User: What surface does this minibinder cover on its target, a Fido domain-containing protein from Methanosarcinales?

Target: MDGLIREVAESRMQPIVTAAFLHHRFVEIHPFTDGNGRVARLLANLYLIANDYPPVVIRTEDRGKYYKCLRSADAGDPVPFAGFIVKSVDESLTLYISIFGGADELVPLKKLVKWVPYSQEYLSLLARRGALDAVKIGSVWHSSRRAVERYVERLRG

Starting binder: NMRRFLKNFDKRKVKAFMRELLRRAEASGSPEFVRFAKDQPALWKDLFPLIRFLKKLLGIPDPNPND

Co-folded model of the target and the binder:
Amino acid sequence: MDGLIREVAESRMQPIVTAAFLHHRFVEIHPFTDGNGRVARLLANLYLIANDYPPVVIRTEDRGKYYKCLRSADAGDPVPFAGFIVKSVDESLTLYISIFGGADELVPLKKLVKWVPYSQEYLSLLARRGALDAVKIGSVWHSSRRAVERYVERLRG
Amino acid sequence: NMRRFLKNFDKRKVKAFMRELLRRAEASGSPEFVRFAKDQPALWKDLFPLIRFLKKLLGIPDPNPND
Repeated sequence: MDGLIREVAESRMQPIVTAAFLHHRFVEIHPFTDGNGRVARLLANLYLIANDYPPVVIRTEDRGKYYKCLRSADAGDPVPFAGFIVKSVDESLTLYISIFGGADELVPLKKLVKWVPYSQEYLSLLARRGALDAVKIGSVWHSSRRAVERYVERLRG
Repeated sequence: NMRRFLKNFDKRKVKAFMRELLRRAEASGSPEFVRFAKDQPALWKDLFPLIRFLKKLLGIPDPNPND
């Protein structure tokens, strides 16, 4: 345990990679009879937060990949697990940015279909008719999450 | 970085941040944003005791003591 604390304190790796290393090493050391995975996740998240990254929550649909990557680290290949944690932090950061300040960000319409019950083709139609607040940048229509949310809200009210 | 984080940690600010996150996610109308926002308080519920324990272990005073 003291060796792990020193390795983390002395790490020159990117902080997200260090968090993945910390997580796996804690599980590998296995200091408790039960709950080692939960404690490892809490410690990794605390390390991320202390280094100005958002914490991550492993969603139900991602649990299979989480354990698969962790098993690869147990077998001596830590790269898939580090990649899984990096991707998880990136997704968390993207969601925080999107919720707090990114709603006005202009993105291609295809990136907005996941937020509404409409196809990209229908969003394009709305843009061309002026029903969706959108701009054409080059040959590609762009809009924002706020614009599509406002359009959907108008239909409900 | 850990000691600086623990010295500046404020549970009240975190709770206020989580409330604002949920309010904005709900206003968005996005089920994915709402799911994300609802996951965060559960995570922090587990982190608060760990943070409190580490503060006591390291002798870091809590500006808003909740003993």

Model: It covers a largely hydrophobic surface: target L42, L46, I49 and A50 on one helical stretch, L95, Y96, I99 and F100 on another, and loop residues P55 and V57. The target's R38, R59 and E61 add charges. All structures and outcomes here come from computation, with nothing measured in an experiment.

User: Does the binder bind the target better with L43->F and I51->A?

Model: No, it is predicted to bind far worse. In the binder's third helix, L43 rests against target P55 and V57, and I51 against target L46. The variant has no reliable pose. Phenylalanine may crowd one spot while alanine underfills the other, but their effects can't be separated. The start remains the running best.

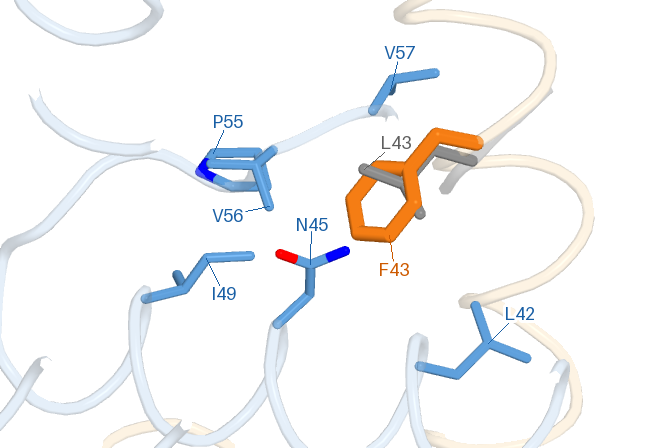
Binder L43->F near target P55 and V57, with the old side chain gray, the new one orange and target residues blue. Throughout, dashed lines are the polar contacts of just the one model drawn; the text follows the consensus of the predictions, so the two can differ.

User: Claim: the D46->H variant is a better binder than the running best. Agree or disagree?

Model: Disagree; it's predicted to be about equal, so D46 stays. This third-helix aspartate forms a salt bridge with target R38 and touches target L42. Histidine keeps only the L42 contact, which suggests the charge pair is dispensable here.

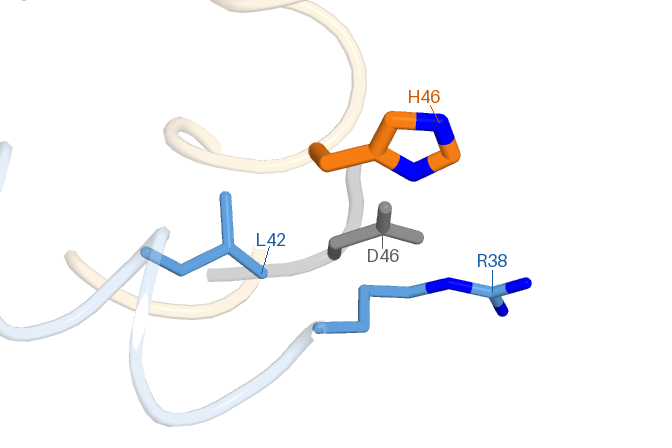
Binder D46->H beside target R38 and L42.

User: I'm curious whether Q40->P with I51->L leaves the target bound more firmly than the running best does.

Model: No, far less firmly in the prediction, and both are dropped. Binder Q40 hydrogen-bonds to target Y96, and binder I51 meets target L46. The variant can't be placed with confidence. Proline lacks glutamine's amide and may distort the third helix, though leucine's different branching could also matter.

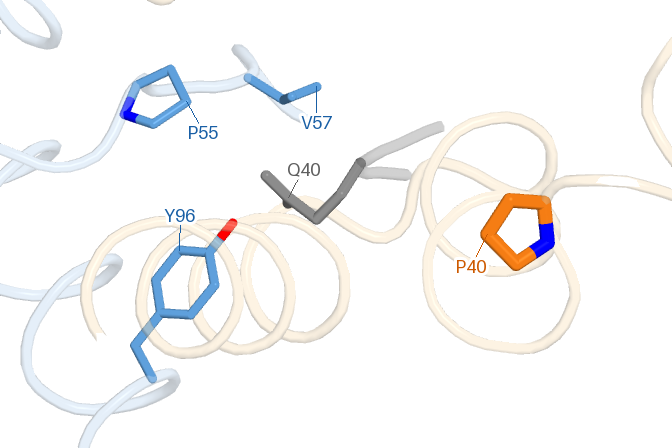
Binder Q40->P, overlaid on the earlier pose, near target P55, V57 and Y96.

User: Does the binder bind better with N1->S?

Model: Yes, predicted binding is better, and this becomes the running best. In the binder's opening loop, N1 hydrogen-bonds to target N51, whereas the smaller serine only grazes target A50. These contacts don't explain the gain.

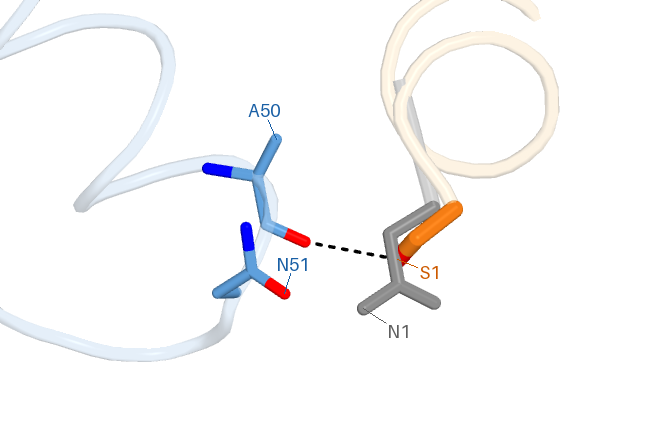
Binder N1->S beside target A50 and N51.

User: Claim: D46->E with I51->W makes a better binder than the running best. Agree or disagree?

Model: Disagree; it is expected to bind far worse, and neither is kept. Binder D46 pairs with target R38 and binder I51 lies against target L46, but the variant has no dependable pose. Glutamate preserves the charge, so the bulky tryptophan is the likelier culprit, though this trial doesn't isolate it.

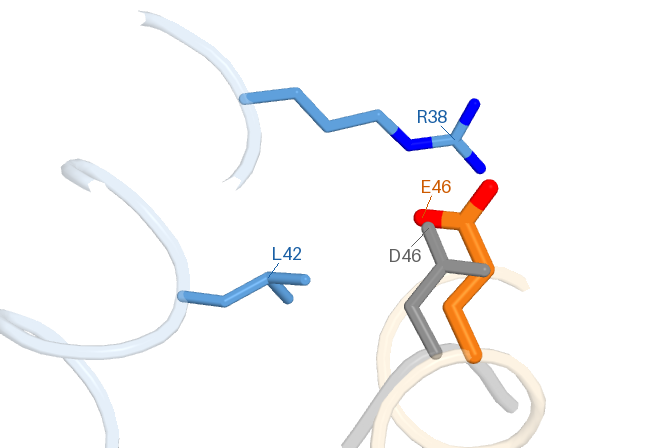
Binder D46->E, overlaid on the earlier pose, beside target R38 and L42.

User: Would E32->Y leave the target bound more firmly?

Model: No, far less firmly as modelled, so the running best stands. E32, in the binder's third helix, forms a salt bridge with target R59. Tyrosine replaces that charge with a large neutral ring, but without a trustworthy pose the cause of the drop is uncertain.

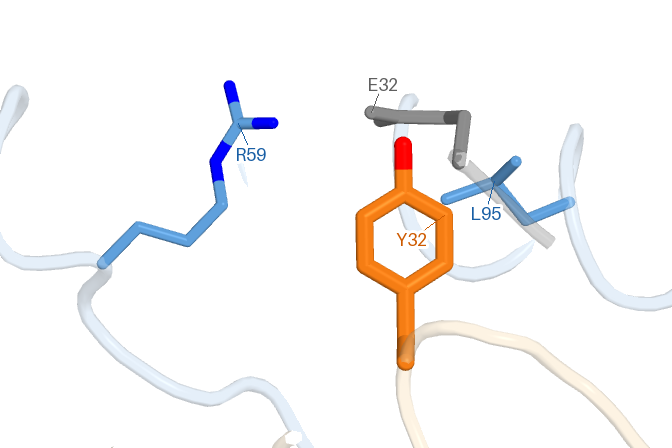
Binder E32->Y, overlaid on the earlier pose, near target R59 and L95.

User: Does the binder bind the target better with F17->M?

Model: No, the prediction is about the same, and F17 stays. From the binder's second helix, its ring lies against target Y96 and F100. Methionine retains only F100, so a flexible hydrophobic side chain seems adequate here.

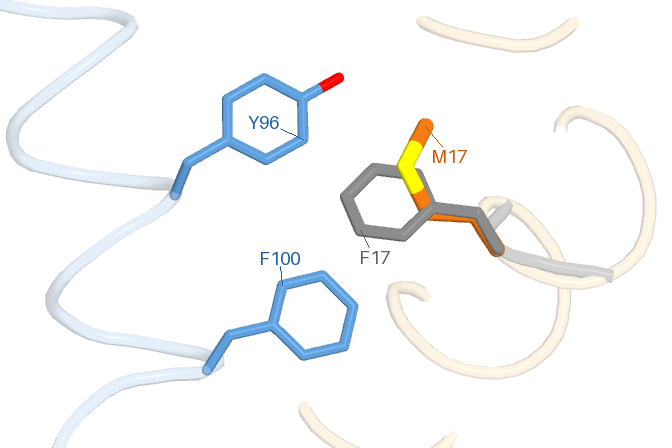
Binder F17->M beside target Y96 and F100, with the old binder overlaid on the new pose.

User: Claim: the K15->R variant binds better than the running best. Agree or disagree?

Model: Disagree; its computed binding is worse, so K15 stays. Both side chains are positive, and neither makes a lasting target contact from this spot in the binder's second helix. The contacts leave the loss unexplained.

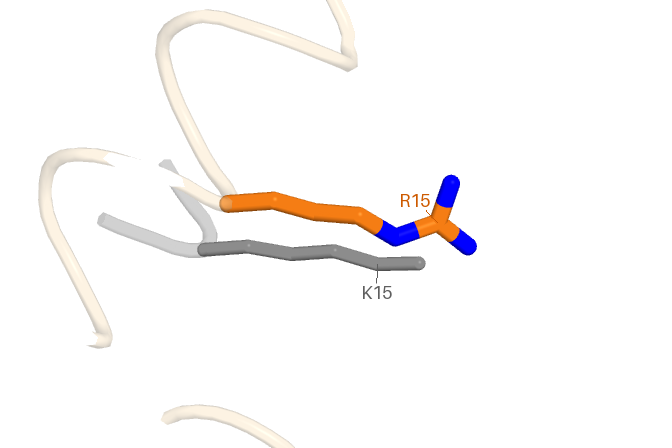
Binder K15->R, with no target residue close enough to draw.

User: I'd appreciate your insight on whether F33->K with D46->E holds the target more firmly.

Model: Yes, more firmly by prediction, and both join the running best. In the binder's third helix, F33 lies against target L95, S98 and I99. Lysine gives up L95, keeps the other two and hydrogen-bonds to the backbone of target L106, plausibly because it combines a greasy stem with a polar tip. Binder E46 preserves aspartate's contacts with target R38 and L42. Neither mutation can be credited alone.

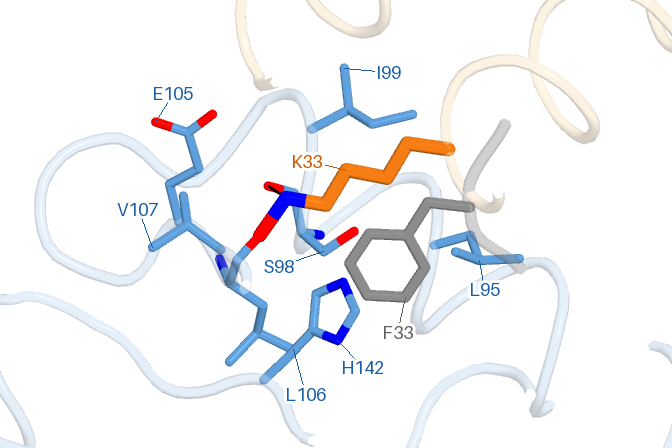
Binder F33->K among target L95, S98, I99 and L106.

User: Does the binder bind better with S1->T and E32->Y?

Model: No, it is modelled as far worse, and both are discarded. In the current running best, binder S1 hydrogen-bonds to target N51, while binder E32 only brushes target R59, I137 and G138. Both replacements add bulk, but no convincing pose emerges to show what either does.

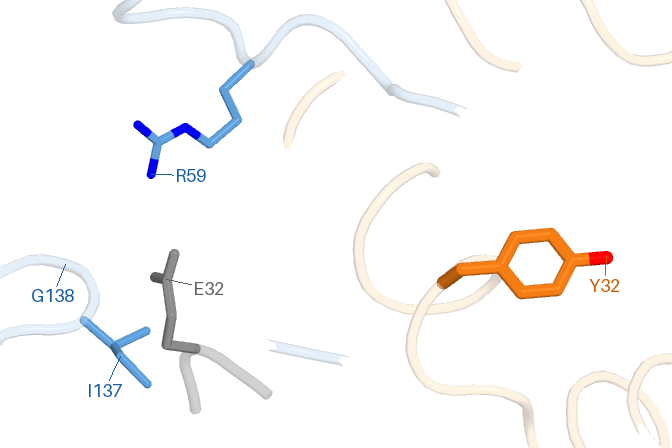
Binder E32->Y, overlaid on the earlier pose, near target R59, I137 and G138.

User: Claim: E32->Y alone improves on the current running best. Agree or disagree?

Model: Disagree; predicted binding is far worse, so it isn't adopted. Again the pose is unresolved, this time without any change at binder position 1. Since binder E32 now only skims target R59, a lost salt bridge is an unlikely explanation.

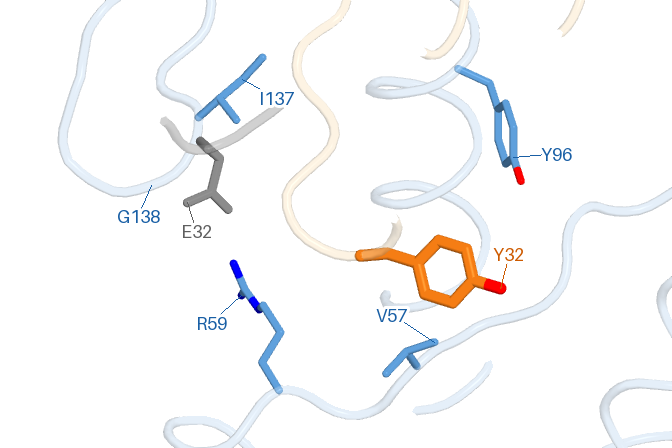
Binder E32->Y, overlaid on the earlier pose, amid target V57, R59, Y96, I137 and G138.

User: I'm curious whether A25->I with L43->Y leaves the target bound more firmly.

Model: No, far less firmly as computed, and neither carries forward. A25 in the binder's second helix lightly touches target I99, and binder L43 sits on target P55 and V57. The variant has no credible placement. Both trials with a ring at position 43 fare badly, hinting at limited room, but each includes another mutation.

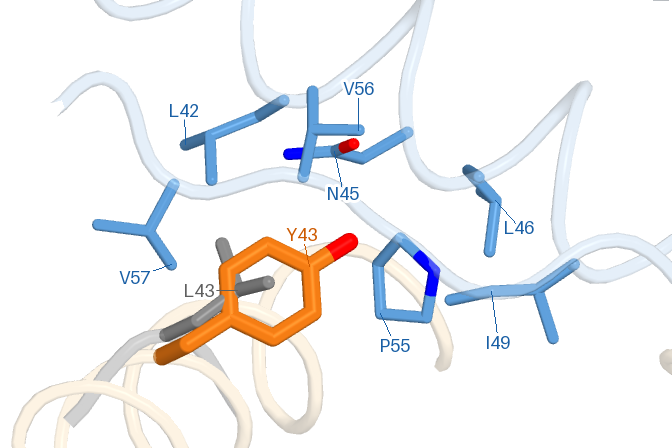
Binder L43->Y, overlaid on the earlier pose, near target N45, P55 and V57.

User: Does the binder bind the target better with E32->Y and P41->A?

Model: Yes, it is predicted to bind better, and both enter the running best. Where binder E32 made only glancing contacts, Y32 hydrogen-bonds to target R59 and lies against R59 and L95. Binder position 41 has no steady target contact before or after, yet binder Q40 gains a hydrogen bond to the backbone of target P55, and binder L43 gains contact with target N45.

Tyrosine alone fares badly in the same background, so P41->A changes how it is received. Perhaps replacing proline with helix-friendly alanine lets the third helix settle differently. What alanine would do alone is unknown.

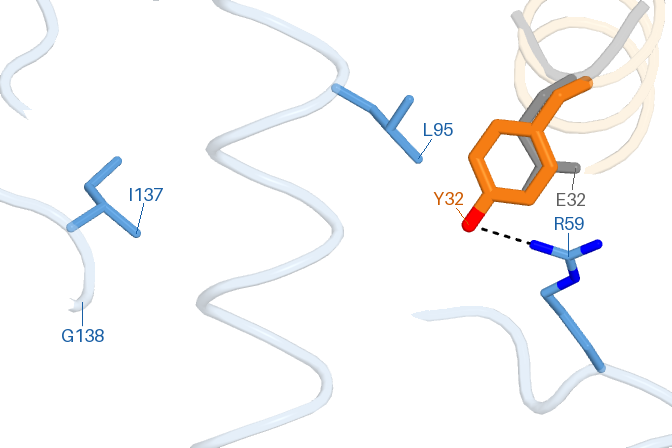
Binder E32->Y beside target R59, L95, I137 and G138.

User: Claim: the R35->K variant is a better binder than the running best. Agree or disagree?

Model: Disagree; it's about equal in the prediction, and R35 stays. This third-helix arginine forms a salt bridge with target E61, whereas lysine, though also positive, finds no stable partner. That bridge apparently adds little.

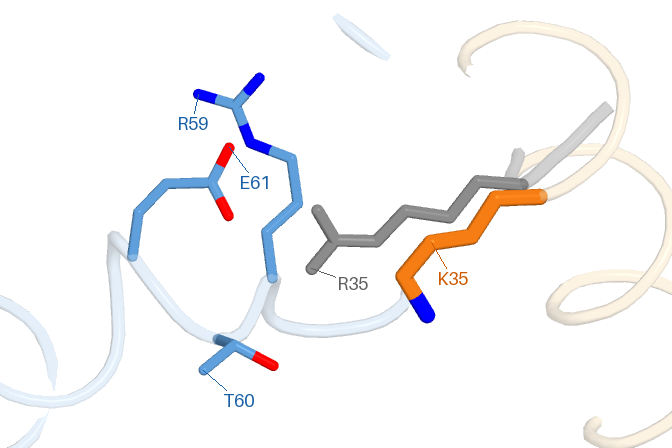
Binder R35->K near target R59, T60 and E61.

User: Would F17->Y with L47->A leave the target bound more firmly?

Model: No, it is expected to be held less firmly, so both are dropped. Binder Y17 keeps phenylalanine's contacts with target Y96 and F100. In the third helix, binder L47 presses on target L42, while alanine scarcely reaches target L42 and L46. Lost hydrophobic packing is a plausible cause, though tyrosine's hydroxyl may also carry a cost.

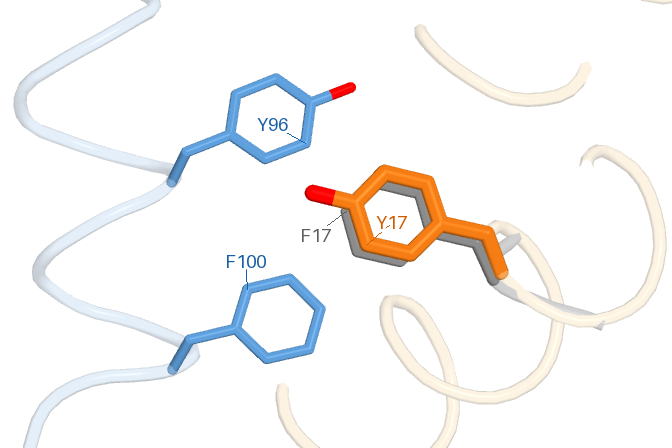
Binder F17->Y beside target Y96 and F100.

User: Does the binder bind better with F5->M and E46->N?

Model: No, modelled binding is worse, and the running best is unchanged. F5 in the binder's first helix covers target L46, I49 and A50, and methionine loses L46. Binder N46 loses the salt bridge to target R38 and most of the contact with target L42. Histidine did without that bridge earlier, so thinner packing at either position may matter more than charge.

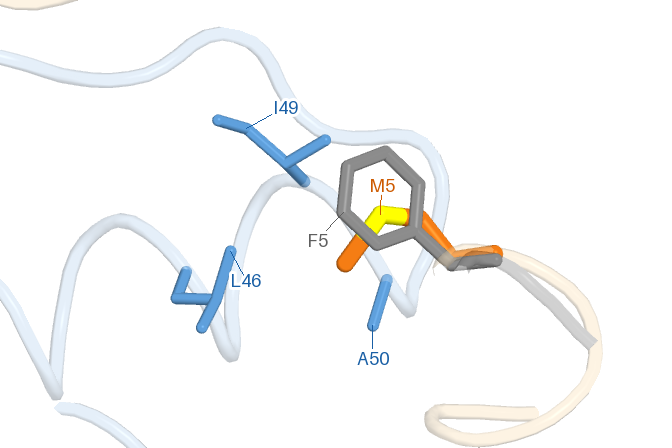
Binder F5->M beside target L46, I49 and A50.

User: Claim: the F36->M variant binds better than the running best. Agree or disagree?

Model: Disagree; it is predicted to bind far worse, so F36 stays. From the binder's third helix, its ring spans target S92, L95, Y96 and I99, while methionine reaches only L95. Binder Y32 also loses target L95, although binder Q40 gains a hydrogen bond to target S92. The broad ring seems to fill this patch and support its neighbor.

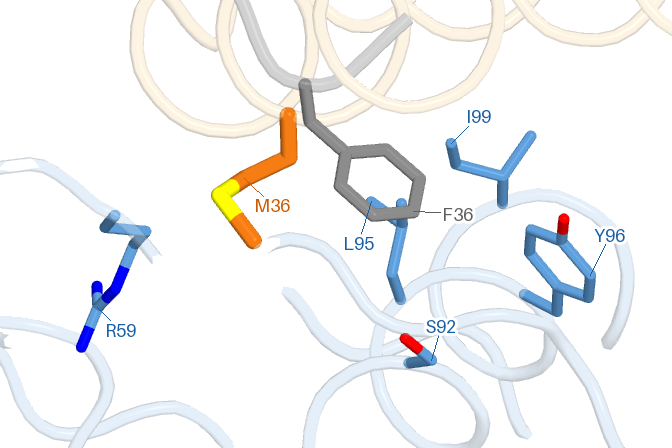
Binder F36->M among target S92, L95, Y96 and I99.

User: I'm curious whether L21->W leaves the target bound more firmly than the running best does.

Model: No, far less firmly by prediction, and L21 stays. Both side chains reach target Y96, I99 and F100 from the binder's second helix. With tryptophan, however, binder Q40 loses its hydrogen bond and packing with target Y96, suggesting that the extra bulk disturbs the fit nearby.

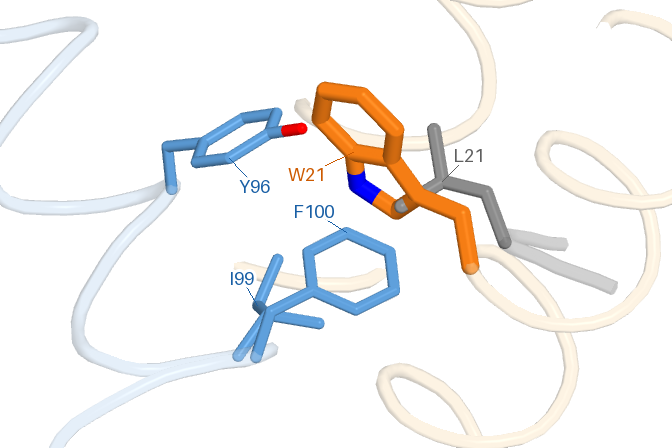
Binder L21->W beside target Y96, I99 and F100.

User: Which design comes out best overall?

Model: The one carrying N1->S, E32->Y, F33->K, P41->A and D46->E. It is predicted to bind far better than the start, with a confidently modelled interface.

Final binder: SMRRFLKNFDKRKVKAFMRELLRRAEASGSPYKVRFAKDQAALWKELFPLIRFLKKLLGIPDPNPND

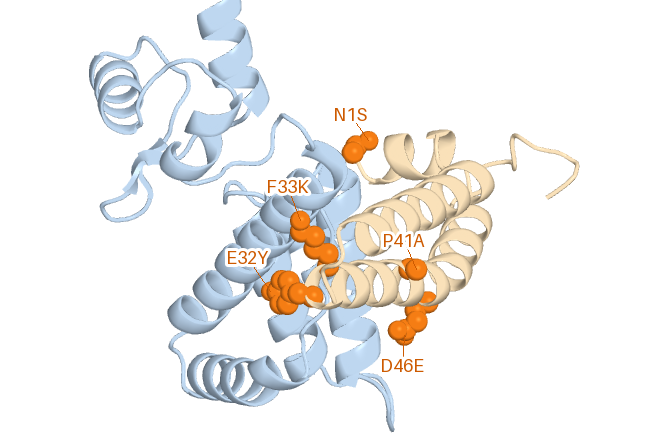
The whole final complex, with the target pale blue, the binder pale orange and side chains that differ from the start as orange spheres.

User: What does this target want from a binder?

Model: The predictions favor well-fitted hydrophobic side chains on both helical patches. Around target Y96 and I99, the clearest preferences are phenylalanine at binder position 36 and leucine at 21, while 17 accepts phenylalanine or methionine. Across target L42, L46, I49 and the nearby loop, they favor keeping binder F5, L43, L47 and I51, though that evidence comes from paired mutations.

Polar contacts surround this packing in the favored design: binder Q40 bonds to target Y96 and the P55 backbone, binder Y32 to target R59, and binder K33, in the final model, to target S98. Serine is preferred to asparagine at binder position 1, for unclear reasons. The salt bridges from binder positions 35 and 46 each appear replaceable.

On the binder, the predictions argue against methionine at 36, tryptophan at 21, arginine at 15, and tyrosine at 32 while proline remains at 41. More tentatively, they discourage rings at 43, proline at 40, and trimming 47 or 51 to alanine.